# Side-Chain Chemistry at a Mixed Apolar and Charged Site on a RimI-like Acetyltransferase

## The chemical problem

The target is a ribosomal protein S18 acetylase RimI-like enzyme from Stackebrandtia. Its site is awkward because it mixes two kinds of surface. Helices present alanine, valine and leucine, which favor apolar packing, while acidic and basic residues stand close by and a glycine-rich loop exposes its backbone. A binder has to cover the greasy part without leaving the polar groups unsatisfied. The starting point is a 66-residue minibinder with three strands and a long helix.

Everything here, structures and outcomes alike, is computed: the rankings come from a model's interface score, not from a measurement. Whether any of these designs binds is unknown.

Target sequence: MRYVEYESTPGRRLPKMAVAVRLSDRPQDLVVCAALSAEYNGEEPRRALVNAQQHVAKPRNALFVATGPDGGIVGYARISYVTTPPNPAPDSAPEGYYLGGMVIDPRFRRRGVGTRLTTERLKFIANRSADAWYLVNKDNRASIALHVAHDFHETTREFTFPGVVFDGPGGILCHKRLDESATRCRGCP

Starting binder sequence: MSERTVLAEVEFEGRTIFFIQDGDTIVITANGGPIPSAWAERVLRFLRRIFPDELAGIDPSRLRRR

Co-folded model of the target and the binder:
Amino acid sequence: MRYVEYESTPGRRLPKMAVAVRLSDRPQDLVVCAALSAEYNGEEPRRALVNAQQHVAKPRNALFVATGPDGGIVGYARISYVTTPPNPAPDSAPEGYYLGGMVIDPRFRRRGVGTRLTTERLKFIANRSADAWYLVNKDNRASIALHVAHDFHETTREFTFPGVVFDGPGGILCHKRLDESATRCRGCP
Amino acid sequence: MSERTVLAEVEFEGRTIFFIQDGDTIVITANGGPIPSAWAERVLRFLRRIFPDELAGIDPSRLRRR
Repeated sequence: MRYVEYESTPGRRLPKMAVAVRLSDRPQDLVVCAALSAEYNGEEPRRALVNAQQHVAKPRNALFVATGPDGGIVGYARISYVTTPPNPAPDSAPEGYYLGGMVIDPRFRRRGVGTRLTTERLKFIANRSADAWYLVNKDNRASIALHVAHDFHETTREFTFPGVVFDGPGGILCHKRLDESATRCRGCP
Repeated sequence: MSERTVLAEVEFEGRTIFFIQDGDTIVITANGGPIPSAWAERVLRFLRRIFPDELAGIDPSRLRRR
């Protein structure tokens, strides 16, 4: 048990930290999230600010912020609801809830923040759908490892996503089946 | 007696960010409330990349409370 907390000796530099995770659409939070994206994802600053605002304005999208002991934001993560076009191609990615961009301030990485953000996002989706989705570039090893740790499984590498073209080695569509508290019969009419 | 004076304001997508003199300290607010002091200097630096002329006069040393 203690090894899963990334510490077993007092005075280690990466102890788990207490974080609170909450939904947000607060303007002050959007500015901080845009600043994080510009600083750590290299997003152009004006685009980061506009995108933060536009994302939370879309139906069924969600922004989660993680706050530390002093109440300051230490990271964020998103959910995007993706619709399918009226005439979807046979290989179109499914309509539904997708885990999206996650940024954690480097000063607070490896302290369980990413796990907390992902856990809370999956709880949010579980109240709304039986399925959670994730898209990842094939060479993003850190993102793949995080999602495998949350029981995501690769579904396919041959898919299309509305309005998105994957560059380079292509993308992986990943899936997690979520438990339903009211599920009584799978496959029944 | 305690006055709050708007030193600068910038707008994006229908929202306004204010830089407000509050005693010896400058507080940054958005429509939904204040940006935490732990973030104030980083937010100023970020917003200056977007609004350099509007925010050129904001003294970063004034963003910390004493």

Each round alters the running best, and its substitutions are carried forward only if the new design scores higher.

## Round 1: R15L and I50W

R15L, on strand 2 of the binder, and I50W, on its helix, together score far below the running best. R15 packs on target residues P27 and Q53 and hydrogen-bonds to Q53. I50 packs on P45, R46 and L49, while its backbone hydrogen-bonds to R46. With both replaced, the model finds no dependable placement for the binder. Tryptophan may be too large for the space isoleucine fills, but the pair cannot be separated here.

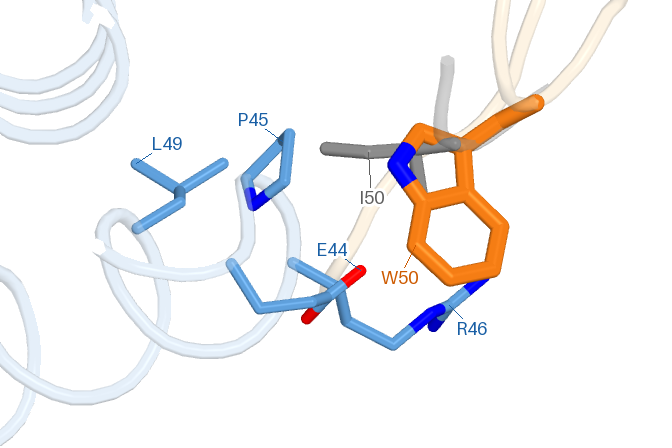
Close-up of I50W, with the old side chain in gray, the new one in orange and target residues E44, P45, R46 and L49 in blue. In every panel, a dashed line is a polar contact in that particular model; the text follows the consensus of the predictions, so the two can differ.

## Round 2: A38G and R45H

A38G and R45H, both on the binder's helix, are predicted to be strongly deleterious as a pair. Beforehand, A38 only grazes the target's D70, and R45 has no lasting contact with the target. Afterwards the predicted complex loses its definition. Contacts this thin do not explain so large a drop, and neither substitution can be singled out.

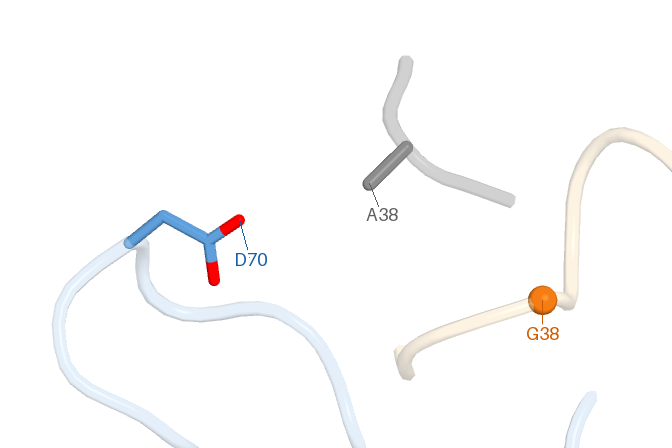
Close-up of A38G, the variant laid onto the earlier design's pose, with target residue D70.

## Round 3: I17E

With I17E, on strand 2 of the binder, computed binding goes down. I17 lightly touches the target's V31, and E17 holds no steady contact at all. The loss spreads to neighbors: binder residue E13 no longer packs on Q53, and R15 gives up both P27 and Q53. A likely reason is that a charged glutamate suits the apolar surface around V31 poorly.

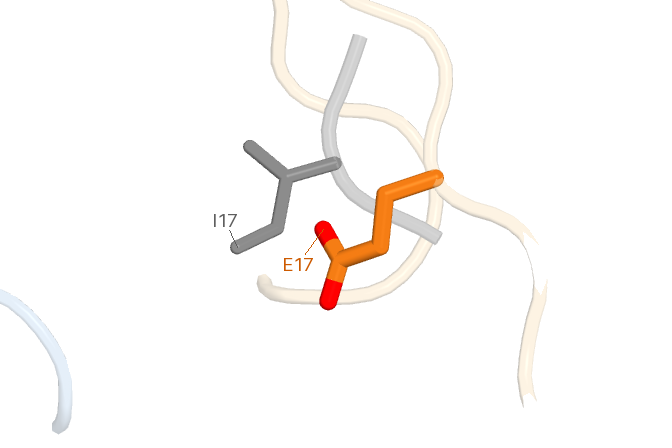
Close-up of I17E, the old binder laid onto the new pose, with no target residue close enough to be drawn.

## Round 4: I35L and F46V

I35L, in a binder loop, and F46V, on the helix, leave the modelled interaction much weaker. I35 packs on the target's Q28 and V31. F46 reaches further, covering A34, A35, A38, P45 and L49. Neither set of contacts survives in a trustworthy pose. Valine is much smaller than phenylalanine and probably cannot fill the same apolar space, though I35L may share the blame.

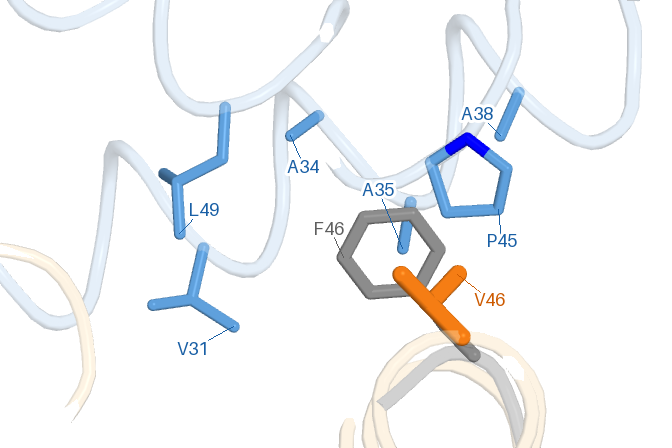
Close-up of F46V, with target residues V31, A34, A35, A38, P45 and L49.

## Round 5: I17R and F46W

The combination of I17R, on strand 2, and F46W, on the helix, scores far below the running best. The binder starts with I17 lightly against V31 and F46 seated on A34, A35, A38, P45 and L49 of the target. With the new side chains, no reliable arrangement emerges. One plausible reading is that tryptophan is too bulky for the place phenylalanine occupies, but the new charge at position 17 arrives at the same time.

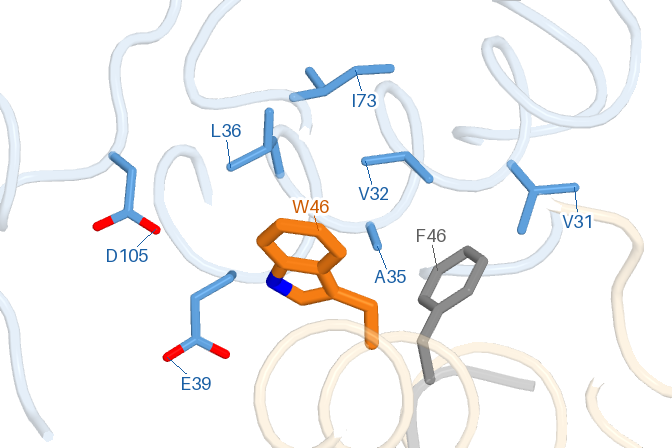
Close-up of F46W, with target residues V31, V32, A35, L36, E39, I73 and D105.

## Round 6: N31K and R49W

N31K, in a binder loop, and R49W, toward the end of the helix, are predicted to be severely damaging in combination. N31 makes slight contact with the target's P27, and R49 packs on P45. The model cannot place the altered binder with any assurance. Tryptophan could in principle stack on a proline, so the lost polar, charged character of arginine may matter more, if R49W is responsible at all.

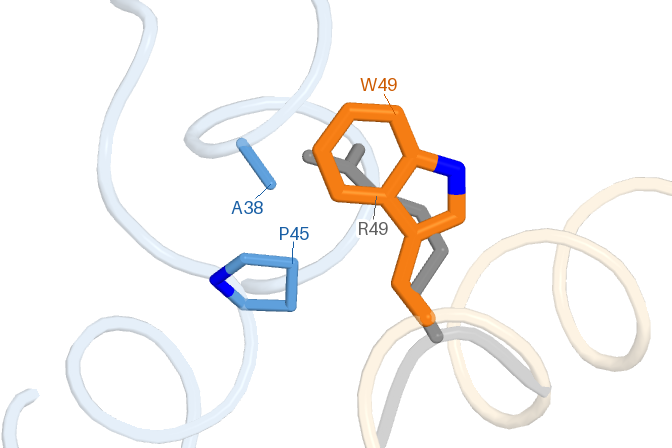
Close-up of R49W, with target residues A38 and P45.

## Round 7: G32D and R42M

G32D, in a binder loop, and R42M, on the helix, lower the computed binding. The backbone of G32 hydrogen-bonds to the target's Q28; D32 packs on P27 instead. R42 forms salt bridges with E39 and D105 and a hydrogen bond with Y40, although it also lies near the like-charged R107. M42 keeps only packing, on A35, E39 and Y40.

Some compensation appears: W39 gains contact with I73 and D105, and R45 forms a salt bridge with E39. It is not enough, perhaps because uncharged methionine cannot answer two acidic residues. G32D may contribute too.

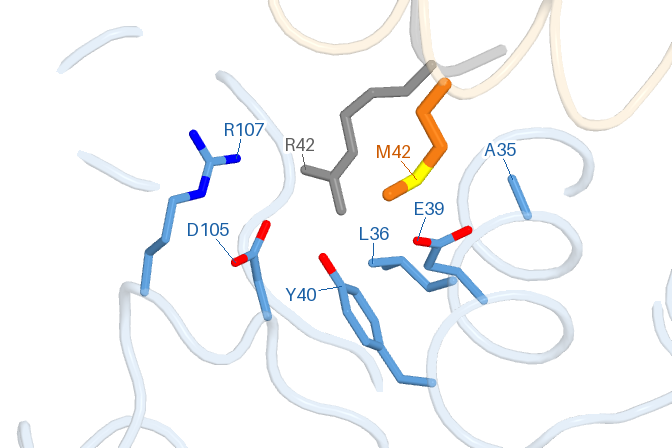
Close-up of R42M, with target residues A35, L36, E39, Y40, D105 and R107.

## Round 8: G33L and R49Y

G33L, in a binder loop, and R49Y, on the helix, give a score far below the running best. G33 contributes a backbone hydrogen bond to the target's Q28, while R49 lies against P45. Both interactions vanish along with any confident placement. Leucine adds bulk where glycine has no side chain, which may crowd the loop, but the round does not show which substitution does the harm.

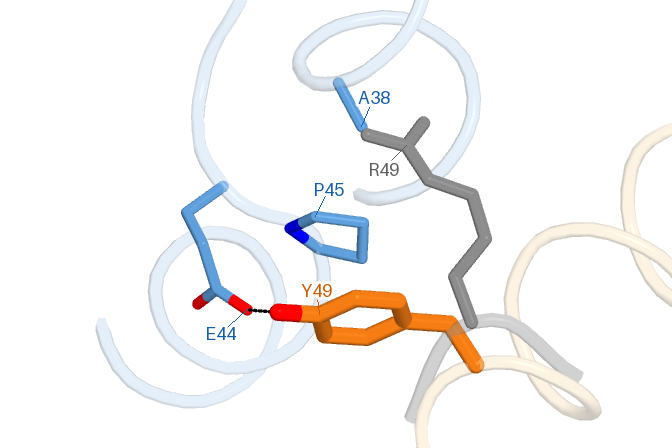
Close-up of R49Y, with target residues A38, E44 and P45.

## Round 9: R49S

R49S, tested alone on the binder's helix, is predicted to be deleterious. R49 packs on the target's P45, whereas S49 merely brushes it. The simplest inference is one of size: serine is too short to cover the proline as arginine does. The pose itself holds, so the damage is plain rather than drastic.

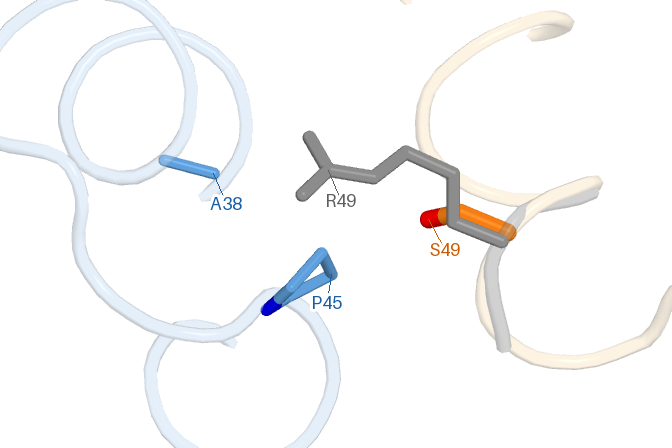
Close-up of R49S, with target residues A38 and P45.

## Round 10: L47E

L47E, a single substitution on the binder's helix, makes the modelled interaction far weaker. L47 has only a glancing contact with the target's L49, yet with E47 the predicted binding mode falls apart. A negative charge beside an apolar leucine is unfavorable, but so small a contact does not account for the full size of the loss.

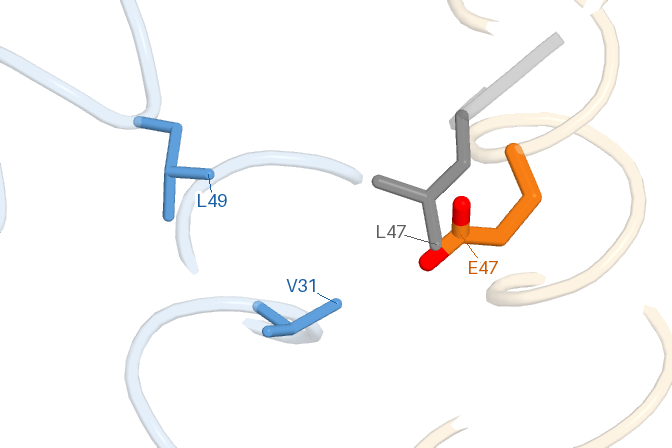
Close-up of L47E, with target residues V31 and L49.

## Round 11: E13L and R42W

E13L, in a binder loop, joins R42W, on the helix, and computed binding goes down sharply. E13 packs on the target's V50 and Q53. R42 supplies the salt bridges to E39 and D105 and the hydrogen bond to Y40. No settled pose remains to show what replaces them. Tryptophan carries no charge to pair with the two acids, a probable handicap, although E13L could also be at fault.

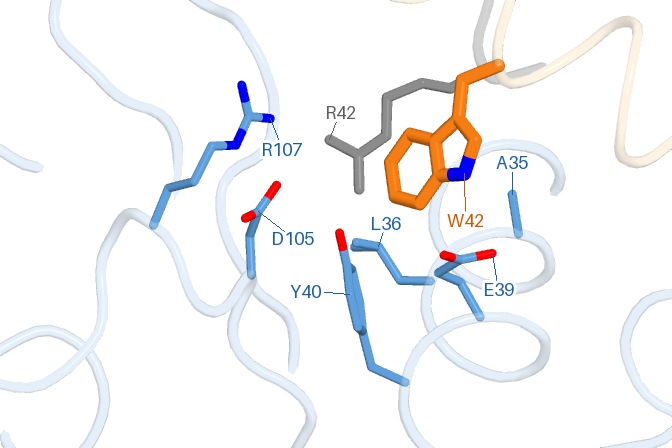
Close-up of R42W, with target residues A35, L36, E39, Y40, D105 and R107.

## Round 12: R42F and I50M

R42F and I50M, both on the binder's helix, score far below the running best. The first removes the arginine that pairs with E39 and D105 and hydrogen-bonds to Y40. The second replaces the isoleucine resting on P45, R46 and L49. Again the binder has no well-defined position. Phenylalanine, like methionine and tryptophan before it, cannot form the salt bridges, but I50M prevents a clean verdict.

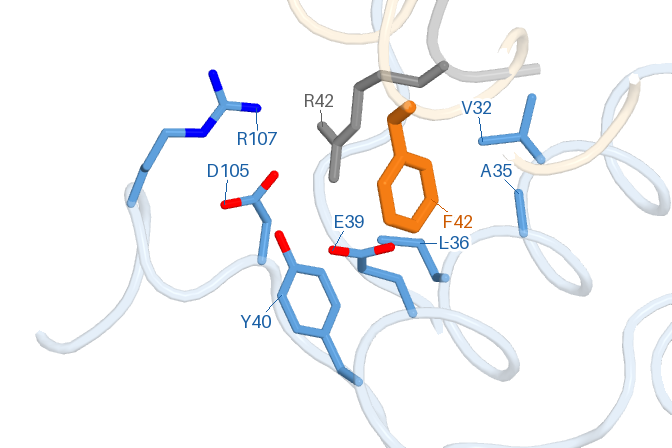
Close-up of R42F, with target residues V32, A35, L36, E39, Y40, D105 and R107.

## Round 13: P34E and A38S

P34E, in a binder loop, and A38S, on the helix, score far above the running best, and both are carried forward. The contacts scarcely move. Position 34 touches the target's Q28 lightly before and after, while S38 keeps A38's faint contact with D70 and adds one with G72. Serine's polarity may suit this polar loop better than alanine's methyl group. Even so, the contacts do not explain the size of the gain or divide it between the two substitutions.

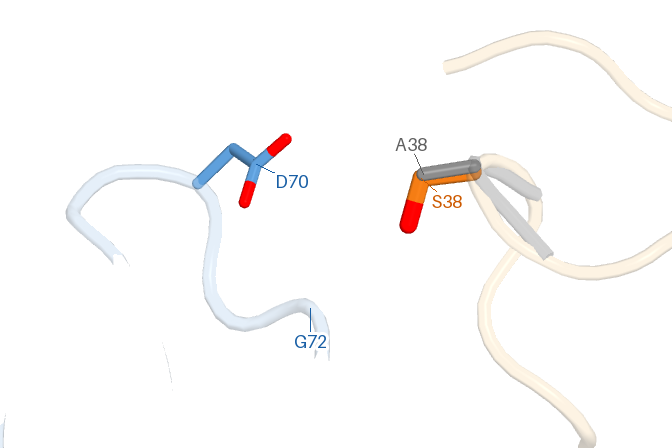
Close-up of A38S, with target residues D70 and G72.

## Round 14: I50L

I50L, alone on the binder's helix, is predicted to be highly damaging to the new running best. I50 packs on P45, R46 and L49 of the target, and L50 leaves the model without a convincing pose. Leucine is just as apolar and has the same number of atoms, so the difference presumably lies in side-chain shape.

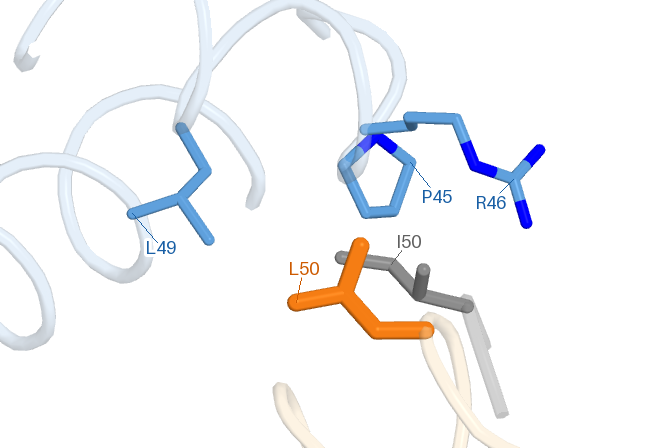
Close-up of I50L, with target residues P45, R46 and L49.

## Round 15: R15A

R15A, on strand 2 of the binder, is predicted to be beneficial, and A15 enters the running best. R15 packs on the target's P27 and Q53; A15 only skims P27. Computed binding therefore improves while contact shrinks. Because no salt bridge is modelled for R15, its charge may have been a cost with little return.

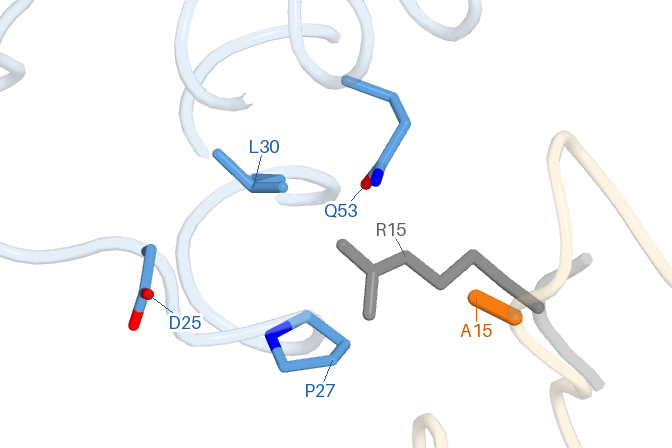
Close-up of R15A, with target residues D25, P27, L30 and Q53.

## Round 16: G33K

With G33K, in a binder loop, the design scores below the running best. G33 sits lightly against the target's Q28, and K33 packs on it more fully. Elsewhere, E13 loses its packing on V50. The extra contact evidently does not pay for itself in the model, perhaps because a long, charged side chain is a poor exchange for glycine's compactness.

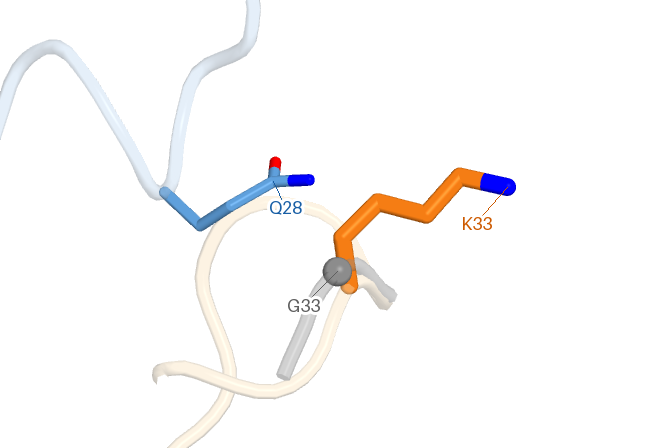
Close-up of G33K, with target residue Q28.

## Round 17: A15M and W39N

A15M, on strand 2, and W39N, on the helix, strengthen the modelled interaction, and both are kept. A15 barely meets P27, whereas M15 packs on P27, V31 and Q53 of the target. W39 packs on V32 and L36, and its side chain hydrogen-bonds to the backbone of I73. N39 keeps that hydrogen bond and the V32 contact, gives up L36, and gains G72 and I73.

Around them, F12 gains R46, P36 gains G71, and the backbone of E13 hydrogen-bonds to Q53. In return, E13 loses V50 and I50 loses L49. Methionine's apolar bulk probably suits P27 and V31, but the two substitutions' shares remain unknown.

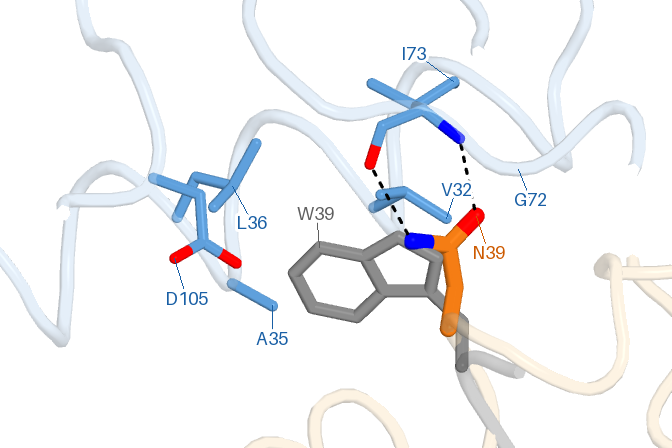
Close-up of W39N, with target residues V32, A35, L36, G72, I73 and D105.

## The best design

The design from Round 17 is the overall best, predicted to be far better than the start. It differs by R15M, P34E, A38S and W39N. In its modelled interface, S38 now hydrogen-bonds to the target's D70, and R45 forms a salt bridge with E39.

Final binder sequence: MSERTVLAEVEFEGMTIFFIQDGDTIVITANGGEIPSSNAERVLRFLRRIFPDELAGIDPSRLRRR

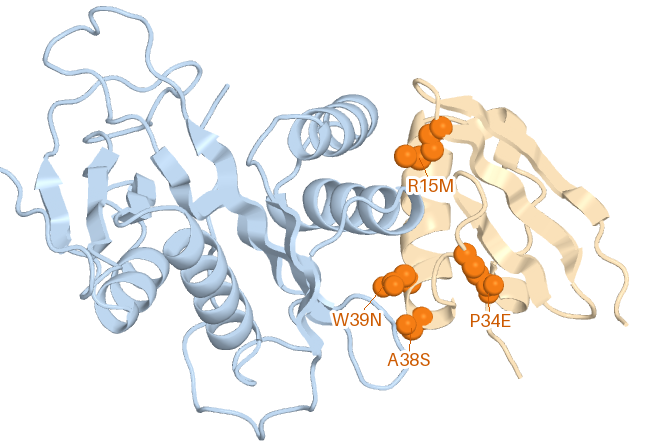
The whole final complex, target pale blue and binder pale orange, with the side chains that differ from the start as orange spheres.

## What this target wants from a binder

The predictions favor an apolar core on the binder's helix. Position 50 wants isoleucine: leucine alone is heavily penalized, and tryptophan and methionine fail in company. Phenylalanine at 46 covers A34, A35, A38, P45 and L49; valine and tryptophan both accompany large losses, though never alone. Position 47 should stay leucine rather than take a negative charge.

Around that core, polarity has to match. Arginine at 42 answers E39 and D105, and every uncharged replacement tried there coincides with a loss, always beside a second substitution. Arginine at 49 covers P45 better than serine does. At 38 and 39, near D70, G72 and I73, small polar serine and asparagine appear in the improved designs, but their separate contributions are unproven.

On the strands and loops, position 15 does better with alanine than with arginine, and methionine there belongs to the best design. Position 17 should avoid glutamate, and position 33 favors glycine over lysine. The broader lesson is to match the character of each patch rather than to count contacts: in these predictions, added contact can accompany a loss, and lost contact a gain.